# Reshaping a nanobody against a STAS domain protein

The starting design is a nanobody of 125 residues, and its target is a STAS domain-containing protein from Aliamphritea. At the outset, the modelled nanobody has no well-defined position on the target. All structures and binding effects here come from computation, and none is a laboratory measurement.

Target sequence: MAPFSCKPEAPDTLLLSGDLIFATAEHARQVTEARLAERTGRVVMDFSEISRVDSSALAFWLSCQRLAERNSLSLEAYNFPDEMVQMAELVGLSSSRIWK

Starting nanobody: QVQLVETGGGLVQTGGSLRLSCKASGRTSIIYSMGWFRQAPGKERDFVAKIRSSDGATTYADSVKGRFTISRDNASNMVYLLMNNLKPEDTAVYYCAAELPVLTFSGLTYEFLYWGQGTQVTVSS

In silico complex, binder last:
């Protein structure tokens, strides 16, 4: 199990690393929401160093998105693993299904 | 996490042909489609063509339909743009680009996030 981390990489970018699975998800949510609470405007969450994901990764994203909405952040996630794309498509997280 | 390198640009006469190549490296498994864009001096970057990774479906800009062909070689992570019947108006820097999934408030969308450095194509009269 690789420990989760969330670090600033560029002015508007948070680099996510490690595993984002059931065992790490609560810690991942806590540290990432602390980072988001410090920010305004646009934030990019870069998943390029995330190793493993399961369905907890989508719950993690939705929790971050709820915080972003409350704080008027523009939140985007990039570079996530193929498994996360497949899960997002299966549960209907497409632009055509969520209001364009 | 994805690097793109274009090759194959150069000087060619009107009516001639040229083939551009783009090699993708890094985390290529996350690429939804590969595409080509071009930018003439003083103009905005314009879409040329793209090819979807999953099934090879192609899309072309109207200005190049019937003259340009995009293709791929999955084994080598290469994408090609064959340009036939070139015109002076095709003169531009050609960029290879990779389209990836993005999660936003409106859900899953697709954006061209990674770009090559570009290769010059000059079509003389």
């Amino acid at each position: 199990m690789a420990p989760f981390s969330c670090k600033p990489e560029a002015p508007d970018t948070l680099l996510l690393s490690g595993d984002l699975i059931f065992a790490t998800a609560e810690h991942a949510r806590q540290v990432t929401e602390a980072r988001l609470a410090e920010r305004t405007g646009r934030v990019v969450m870069d998943f390029s160093e995330i190793s493993r994901v399961d369905s907890s990764a989508l719950a993690f994203w939705l929790s971050c998105q709820r915080l972003a909405e409350r704080n008027s952040l523009s939140l985007e996630a990039y570079n996530f693993p193929d498994e996360m794309v497949q899960m997002a498509e299966l549960v209907g997280l497409s632009s055509s299904r969520i209001w364009k | 996490q994805v690097q793109l390198v274009e090759t194959g640009g150069g000087l060619v006469q009107t009516g001639g042909s040229l083939r551009l190549s783009c090699k993708a490296s890094g985390r290529t498994s996350i690429i939804y489609s590969m595409g080509w864009f071009r930018q003439a001096p003083g103009k905005e970057r314009d879409f040329v063509a793209k090819i979807r990774s999953s099934d090879g479906a192609t899309t072309y800009a109207d200005s190049v339909k019937g003259r340009f062909t995009i293709s791929r070689d999955n084994a080598s992570n290469m994408v090609y743009l064959l340009m036939n019947n070139l015109k002076p108006e095709d003169t531009a820097v050609y960029y290879c680009a990779a389209e990836l999934p993005v999660l936003t408030f409106s859900g899953l969308t697709y954006e061209f996030l990674y770009w090559g450095q570009g290769t010059q194509v000059t079509v003389s009269s």

Residues are numbered sequentially along each chain, without an antibody numbering scheme. Each mutant is built from and compared with the reference, meaning the best design so far.

## Ser29Val + Leu100Lys

Predicted affinity decreases with Ser29Val + Leu100Lys. A small polar residue in the binder's CDR1 loop becomes hydrophobic, while a hydrophobic one in CDR3 becomes positively charged. Neither mutant nor reference docks reliably, so contacts cannot explain the decline.

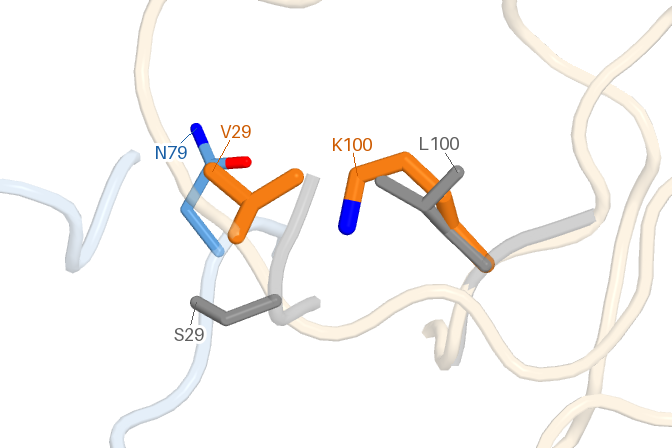
Ser29Val + Leu100Lys near target Asn79, with the old binder laid onto the new pose, old side chains in gray, new ones in orange and target residues in blue. In every panel, a dashed line is a polar contact in that particular model; a bond that most other predictions lack is treated as absent in the text.

## Leu103Trp

Leu103Trp lowers predicted affinity. It puts a much larger aromatic side chain into CDR3, but the binder's placement stays uncertain, leaving no dependable contacts to interpret.

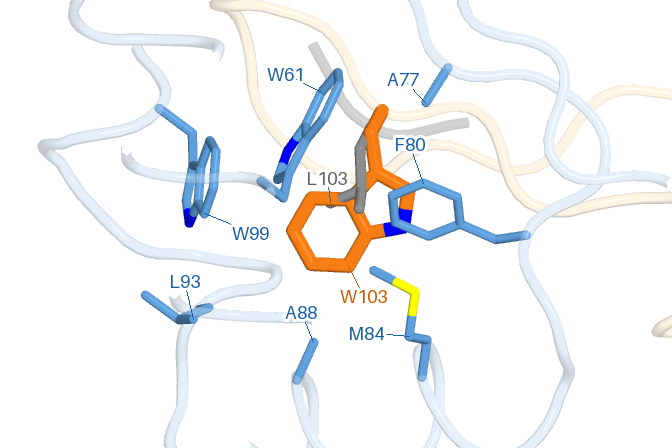
Leu103Trp with target residues including Trp61, Ala77, Phe80 and Leu93.

## Leu103Glu + Leu108Ser

For Leu103Glu + Leu108Ser, predicted affinity falls. Two CDR3 leucines give way to an acidic and a small polar residue. That removes hydrophobic surface, though without a settled pose the cause remains open.

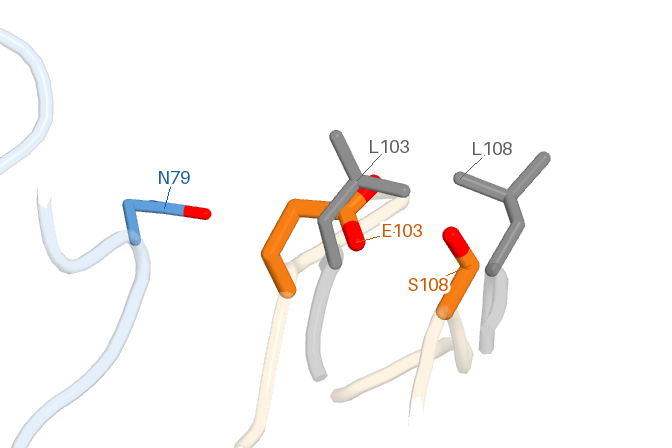
Leu103Glu + Leu108Ser near target Asn79, with the old binder laid onto the new pose.

## Val102Ser + Tyr114Asn

Val102Ser + Tyr114Asn brings a decrease in predicted affinity. Both CDR3 side chains become smaller and more polar. The complex is still ill-defined, and the two effects cannot be separated.

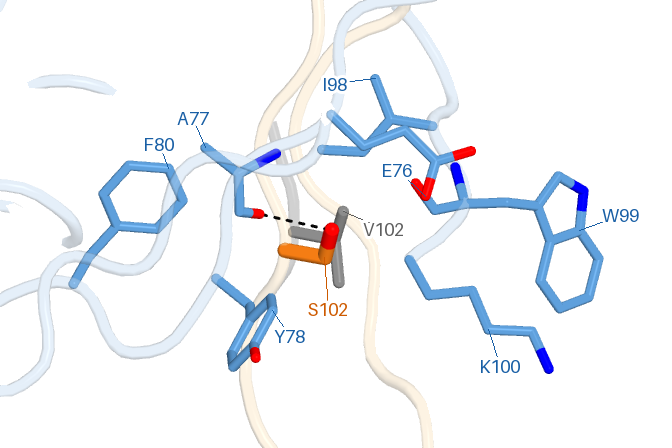
Val102Ser with target residues including Glu76, Ala77 and Tyr78.

## Leu108Arg

With Leu108Arg, predicted affinity goes down. CDR3 gains a long, positively charged side chain, but the model offers no trustworthy pose in which to judge its partners. The starting design remains the reference.

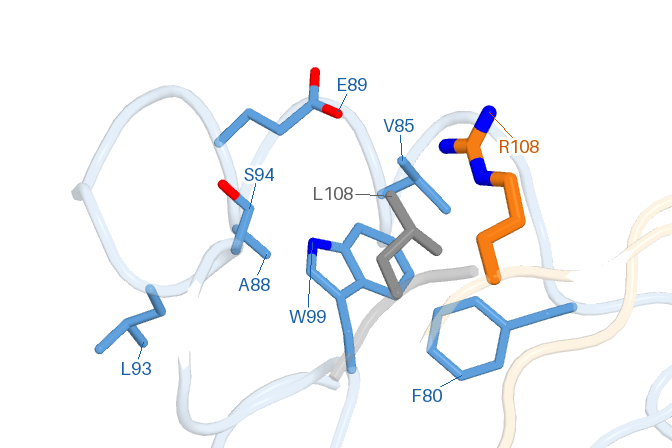
Leu108Arg with target residues including Glu89, Ser94 and Trp99.

## Tyr110Asn + Leu113Tyr

Predicted affinity increases with Tyr110Asn + Leu113Tyr, and both changes are carried into a new reference. The binder now takes up a defined position. Its Tyr113 rests against target Tyr78, on a strand, while its Asn110 only grazes Ile98 and Trp99 near the target's C-terminus.

Aromatic rings offer each other broad surfaces, so the tyrosine pairing is a plausible anchor. Because the changes arrive together, this mutant alone cannot assign the credit.

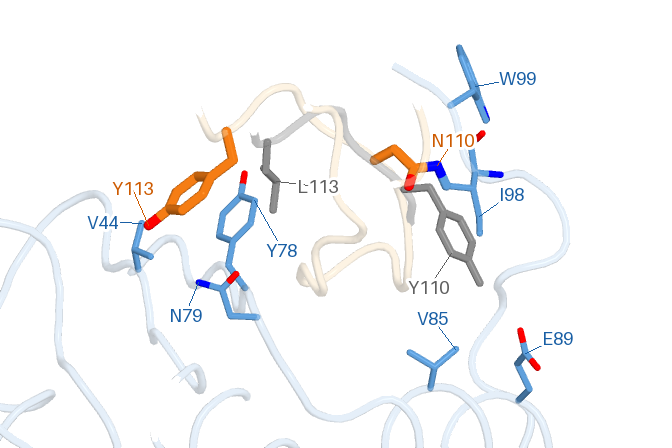
Tyr110Asn + Leu113Tyr with target residues including Val44, Tyr78, Ile98 and Trp99.

## Leu103Val + Gly107Leu

Leu103Val + Gly107Leu decreases predicted affinity. In the reference, binder Leu103 nestles against target Trp61, Ala77 and Phe80, and forms a backbone-to-backbone hydrogen bond with Ala77. The shorter valine keeps that bond but loses the packing against Ala77. Binder Gly107 had no lasting contact, and its replacement merely brushes target Ser96.

Elsewhere, binder Thr104, Glu111 and Tyr113 gain contacts with target Glu76, Tyr78 and Asp46, respectively, while binder Pro101 and Leu108 lose target Phe80. Thinner coverage of this hydrophobic patch may outweigh the gains, although replacing a flexible glycine could also strain the loop.

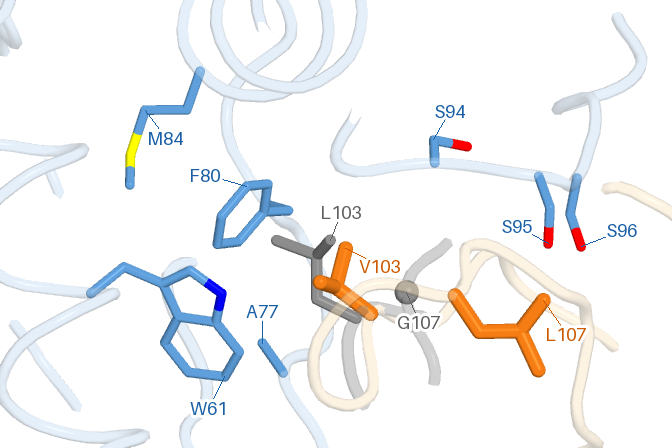
Leu103Val + Gly107Leu with target residues including Trp61, Ala77, Phe80 and Ser96.

## Leu103Trp

On the current reference, Leu103Trp raises predicted affinity and is kept. Like the leucine, binder Trp103 contacts target Trp61 and Phe80 and holds the backbone hydrogen bond to Ala77. It gives up packing against Ala77, but its larger ring reaches target Val85 and Ala88 on a helix, and Leu93 and Ser94 in a loop.

Binder Glu111 also settles against target Tyr78, and binder Tyr113 now touches and hydrogen-bonds to target Asp46. In exchange, binder Pro101 leaves target Phe80, and binder Phe105 leaves target Gln65 and Ala68.

The likely benefit is better filling of a broad, mostly hydrophobic pocket. The same change lowered predicted affinity in the starting design, which suggests that tryptophan helps only once the rest of CDR3 positions it.

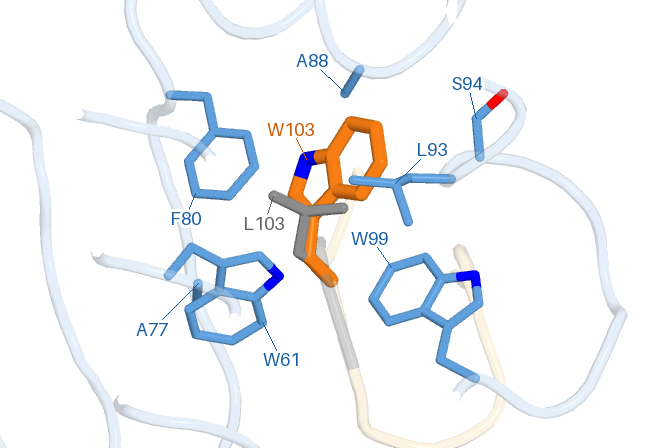
Leu103Trp with target residues including Trp61, Phe80, Ala88, Leu93 and Ser94.

## Leu100Phe

Predicted affinity drops sharply with Leu100Phe. Binder Leu100 only skims target Tyr78 and Asn79, yet with phenylalanine the binder no longer has a clear pose. Such light contacts do not explain so large a loss. The rigid ring may crowd the interface or alter the shape of CDR3.

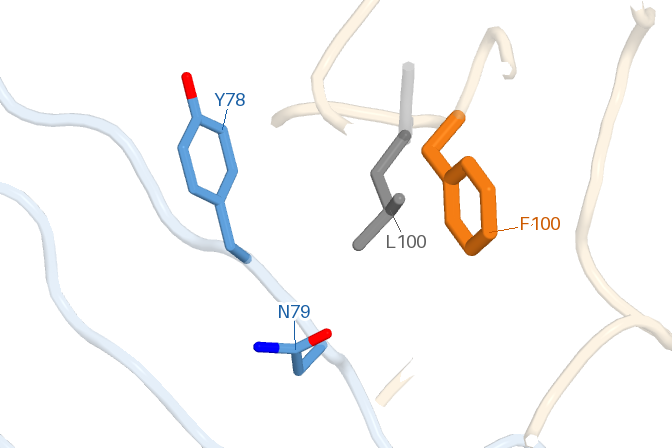
Leu100Phe beside target Tyr78 and Asn79.

## Thr104Phe + Phe105Glu

Thr104Phe + Phe105Glu causes a large decrease in predicted affinity. In the reference, the backbone of binder Thr104 hydrogen-bonds to target Gln65, and binder Phe105 lies against target Glu69 on the same helix. The mutant cannot be placed reliably.

A glutamate at 105 could be repelled by target Glu69, and a phenylalanine at 104 could be too bulky. Either might account for the result.

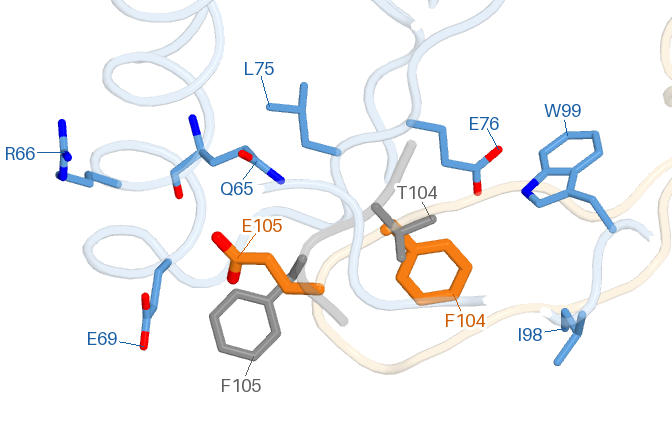
Thr104Phe + Phe105Glu with target residues including Gln65, Glu69, Leu75 and Glu76.

## Thr104Gln

Thr104Gln also reduces predicted affinity substantially. Binder Gln104 touches and hydrogen-bonds to target Glu76, but the threonine's backbone bond to target Gln65 is gone. Binder Trp103 loses contact with target Trp61, and binder Leu108 with target Ser94.

The new hydrogen bond seems to come at the cost of how the loop sits in the pocket. Both larger replacements at 104 appear in much poorer designs, so compact, branched threonine may help hold the loop's shape.

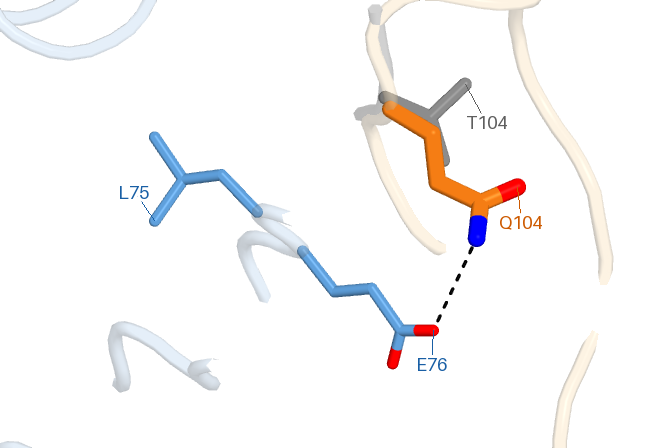
Thr104Gln beside target Leu75 and Glu76.

## Tyr113Leu

With Tyr113Leu, predicted affinity falls steeply. Binder Tyr113 lies across target Val44, Asp46 and Tyr78 and hydrogen-bonds to Asp46. Restoring the original leucine removes both ring and hydroxyl, and the defined pose disappears.

This single change isolates the importance of Tyr113. Tyrosine probably suits these strands because it can cover nonpolar surface while also bonding to an acidic side chain.

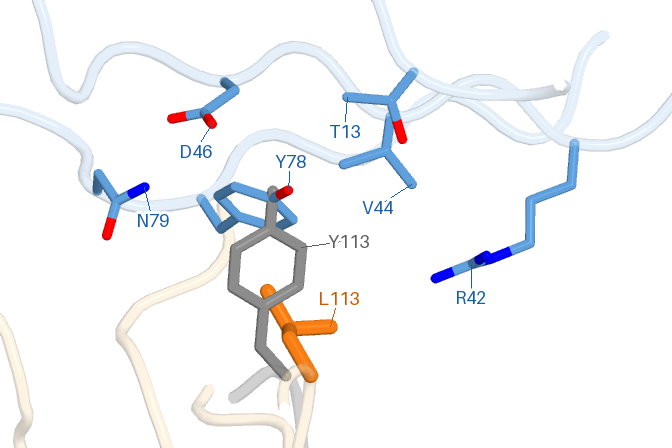
Tyr113Leu with target residues including Val44, Asp46 and Tyr78.

## Arg27Gly + Val102Phe

A large decrease in predicted affinity follows Arg27Gly + Val102Phe. Binder Arg27, in CDR1, forms a salt bridge with target Asp82 and a hydrogen bond to the backbone of target Phe80. Binder Val102 fits against target Glu76 and Tyr78.

The mutant has no settled position. Glycine cannot replace the arginine's interactions, and phenylalanine may overfill the valine's place, but their shares of the loss are unknown.

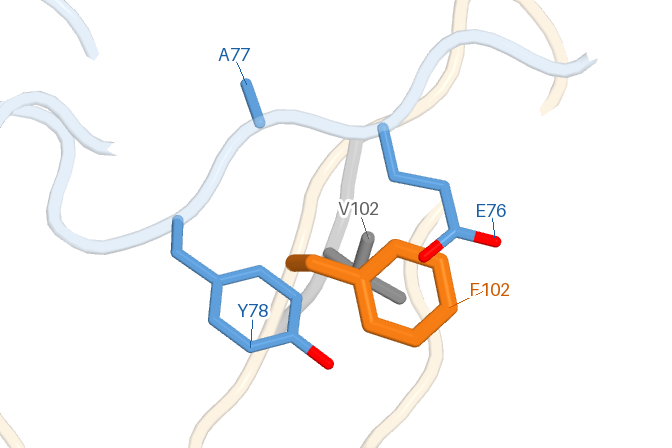
Val102Phe beside target Glu76, Ala77 and Tyr78.

## Phe105Met

Predicted affinity increases with Phe105Met, which becomes part of the reference. Where binder Phe105 leaned on target Glu69, methionine keeps that contact and adds target Ala68 and Leu75. Its flexible, unbranched side chain can probably follow the surface between helix and strand more closely than a flat ring can.

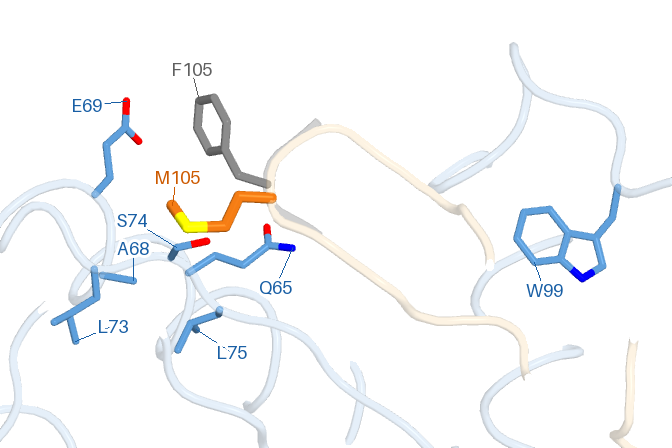
Phe105Met with target residues including Gln65, Ala68, Glu69 and Leu75.

## Val102Trp + Asn110Phe

Val102Trp + Asn110Phe lowers predicted affinity by a wide margin. In the reference, binder Val102 sits against target Glu76 and Tyr78, while binder Asn110 has only a glancing contact with target Trp99. With both replaced, the pose becomes uncertain.

Both mutants with an aromatic residue at 102 lose their pose, which hints at limited room along this target strand. Each carries a second change, however, so the case is not isolated.

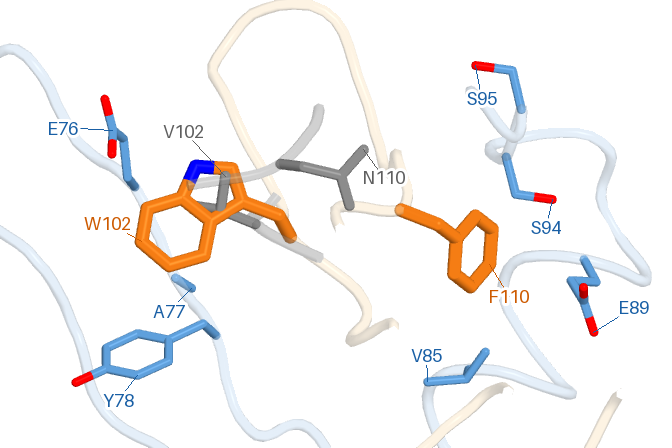
Val102Trp + Asn110Phe with target residues including Glu76, Tyr78, Val85 and Glu89.

## Leu108Arg + Asn110Tyr

For Leu108Arg + Asn110Tyr, predicted affinity rises, and both changes are carried forward. Binder Leu108 touched target Ser94 and Trp99. Arginine keeps Ser94, gives up Trp99 and forms a salt bridge with target Glu89. Position 110 returns to its original tyrosine, losing the faint touch on target Trp99 and making no persistent contact.

The salt bridge is the most visible explanation, though an indirect contribution from Tyr110 cannot be excluded. Leu108Arg alone was unfavorable in the starting design, so any benefit probably depends on the loop already being placed within reach of Glu89.

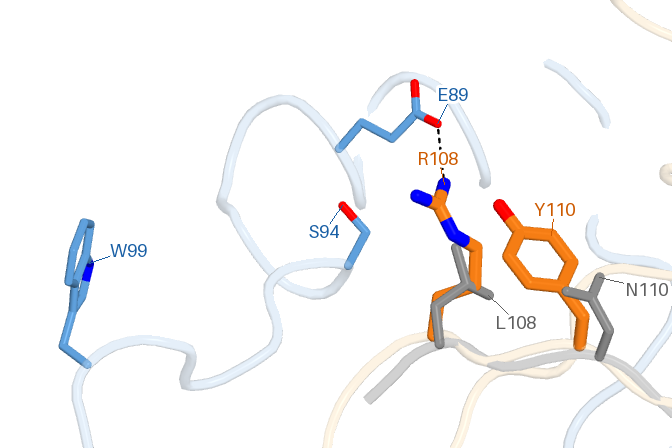
Leu108Arg + Asn110Tyr with target Glu89, Ser94 and Trp99.

## Ile30Ser + Pro101Leu

Ile30Ser + Pro101Leu produces a steep decrease in predicted affinity. Binder position 30, in CDR1, just brushes target Asn79 with either side chain. Binder Pro101 lightly touched target Ala77 and Tyr78, whereas the leucine presses against target Val85.

Further away, binder Arg27 loses both its salt bridge to target Asp82 and its bond to the Phe80 backbone, and binder Met105 loses target Gln65. Removing proline's backbone constraint may shift the loops, although Ile30Ser could also disturb CDR1.

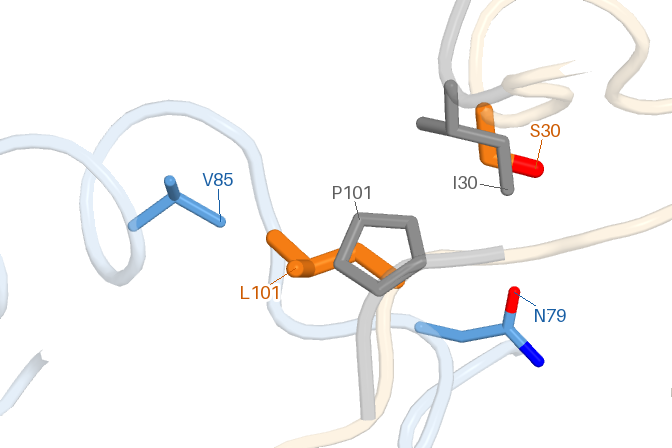
Ile30Ser + Pro101Leu with target Asn79 and Val85.

## The final design

The best design differs from the start by Leu103Trp + Phe105Met + Leu108Arg + Leu113Tyr, all in CDR3. Its predicted affinity is far higher, and its modelled interface is well defined.

Final nanobody: QVQLVETGGGLVQTGGSLRLSCKASGRTSIIYSMGWFRQAPGKERDFVAKIRSSDGATTYADSVKGRFTISRDNASNMVYLLMNNLKPEDTAVYYCAAELPVWTMSGRTYEFYYWGQGTQVTVSS

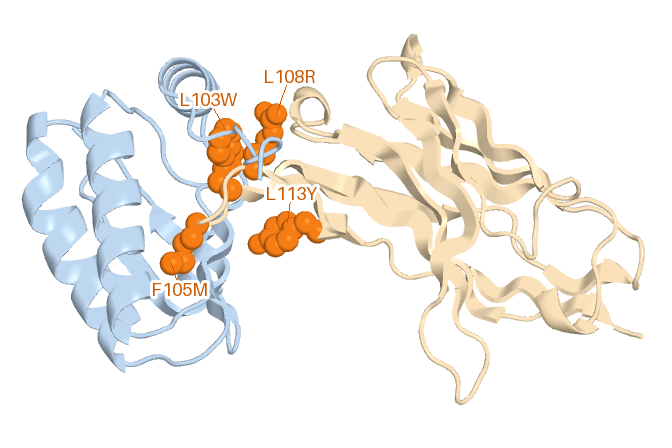
The whole final complex, with the target in pale blue, the binder in pale orange and side chains that differ from the start as orange spheres.

## What this target wants from a binder

The predictions favor a CDR3 that runs along the target's Glu76 to Tyr78 strand, with a backbone hydrogen bond to Ala77 and two aromatic anchors. One is tyrosine at binder position 113, covering target Val44 and Tyr78 and bonding to Asp46. The other, once the loop is positioned, is tryptophan at 103, filling the pocket lined by target Trp61, Phe80, Val85, Ala88 and Leu93.

Around these, the models prefer a flexible hydrophobic methionine at binder position 105, against target Gln65, Ala68, Glu69 and Leu75. Arginines at binder positions 27 and 108 pair with target Asp82 and Glu89, respectively. Binder Leu100, Val102 and Glu111 help surround target Tyr78, and binder Tyr114 hydrogen-bonds to target Asn79.

The predictions argue against phenylalanine at binder position 100, glutamine at 104 and leucine at 113. More tentatively, since the evidence comes from paired changes, they disfavor aromatic bulk at 102 or 104, an acidic residue at 105, and removing Arg27 or Pro101. A new contact appears to be worth little if it dislodges the ones that hold the binder in place.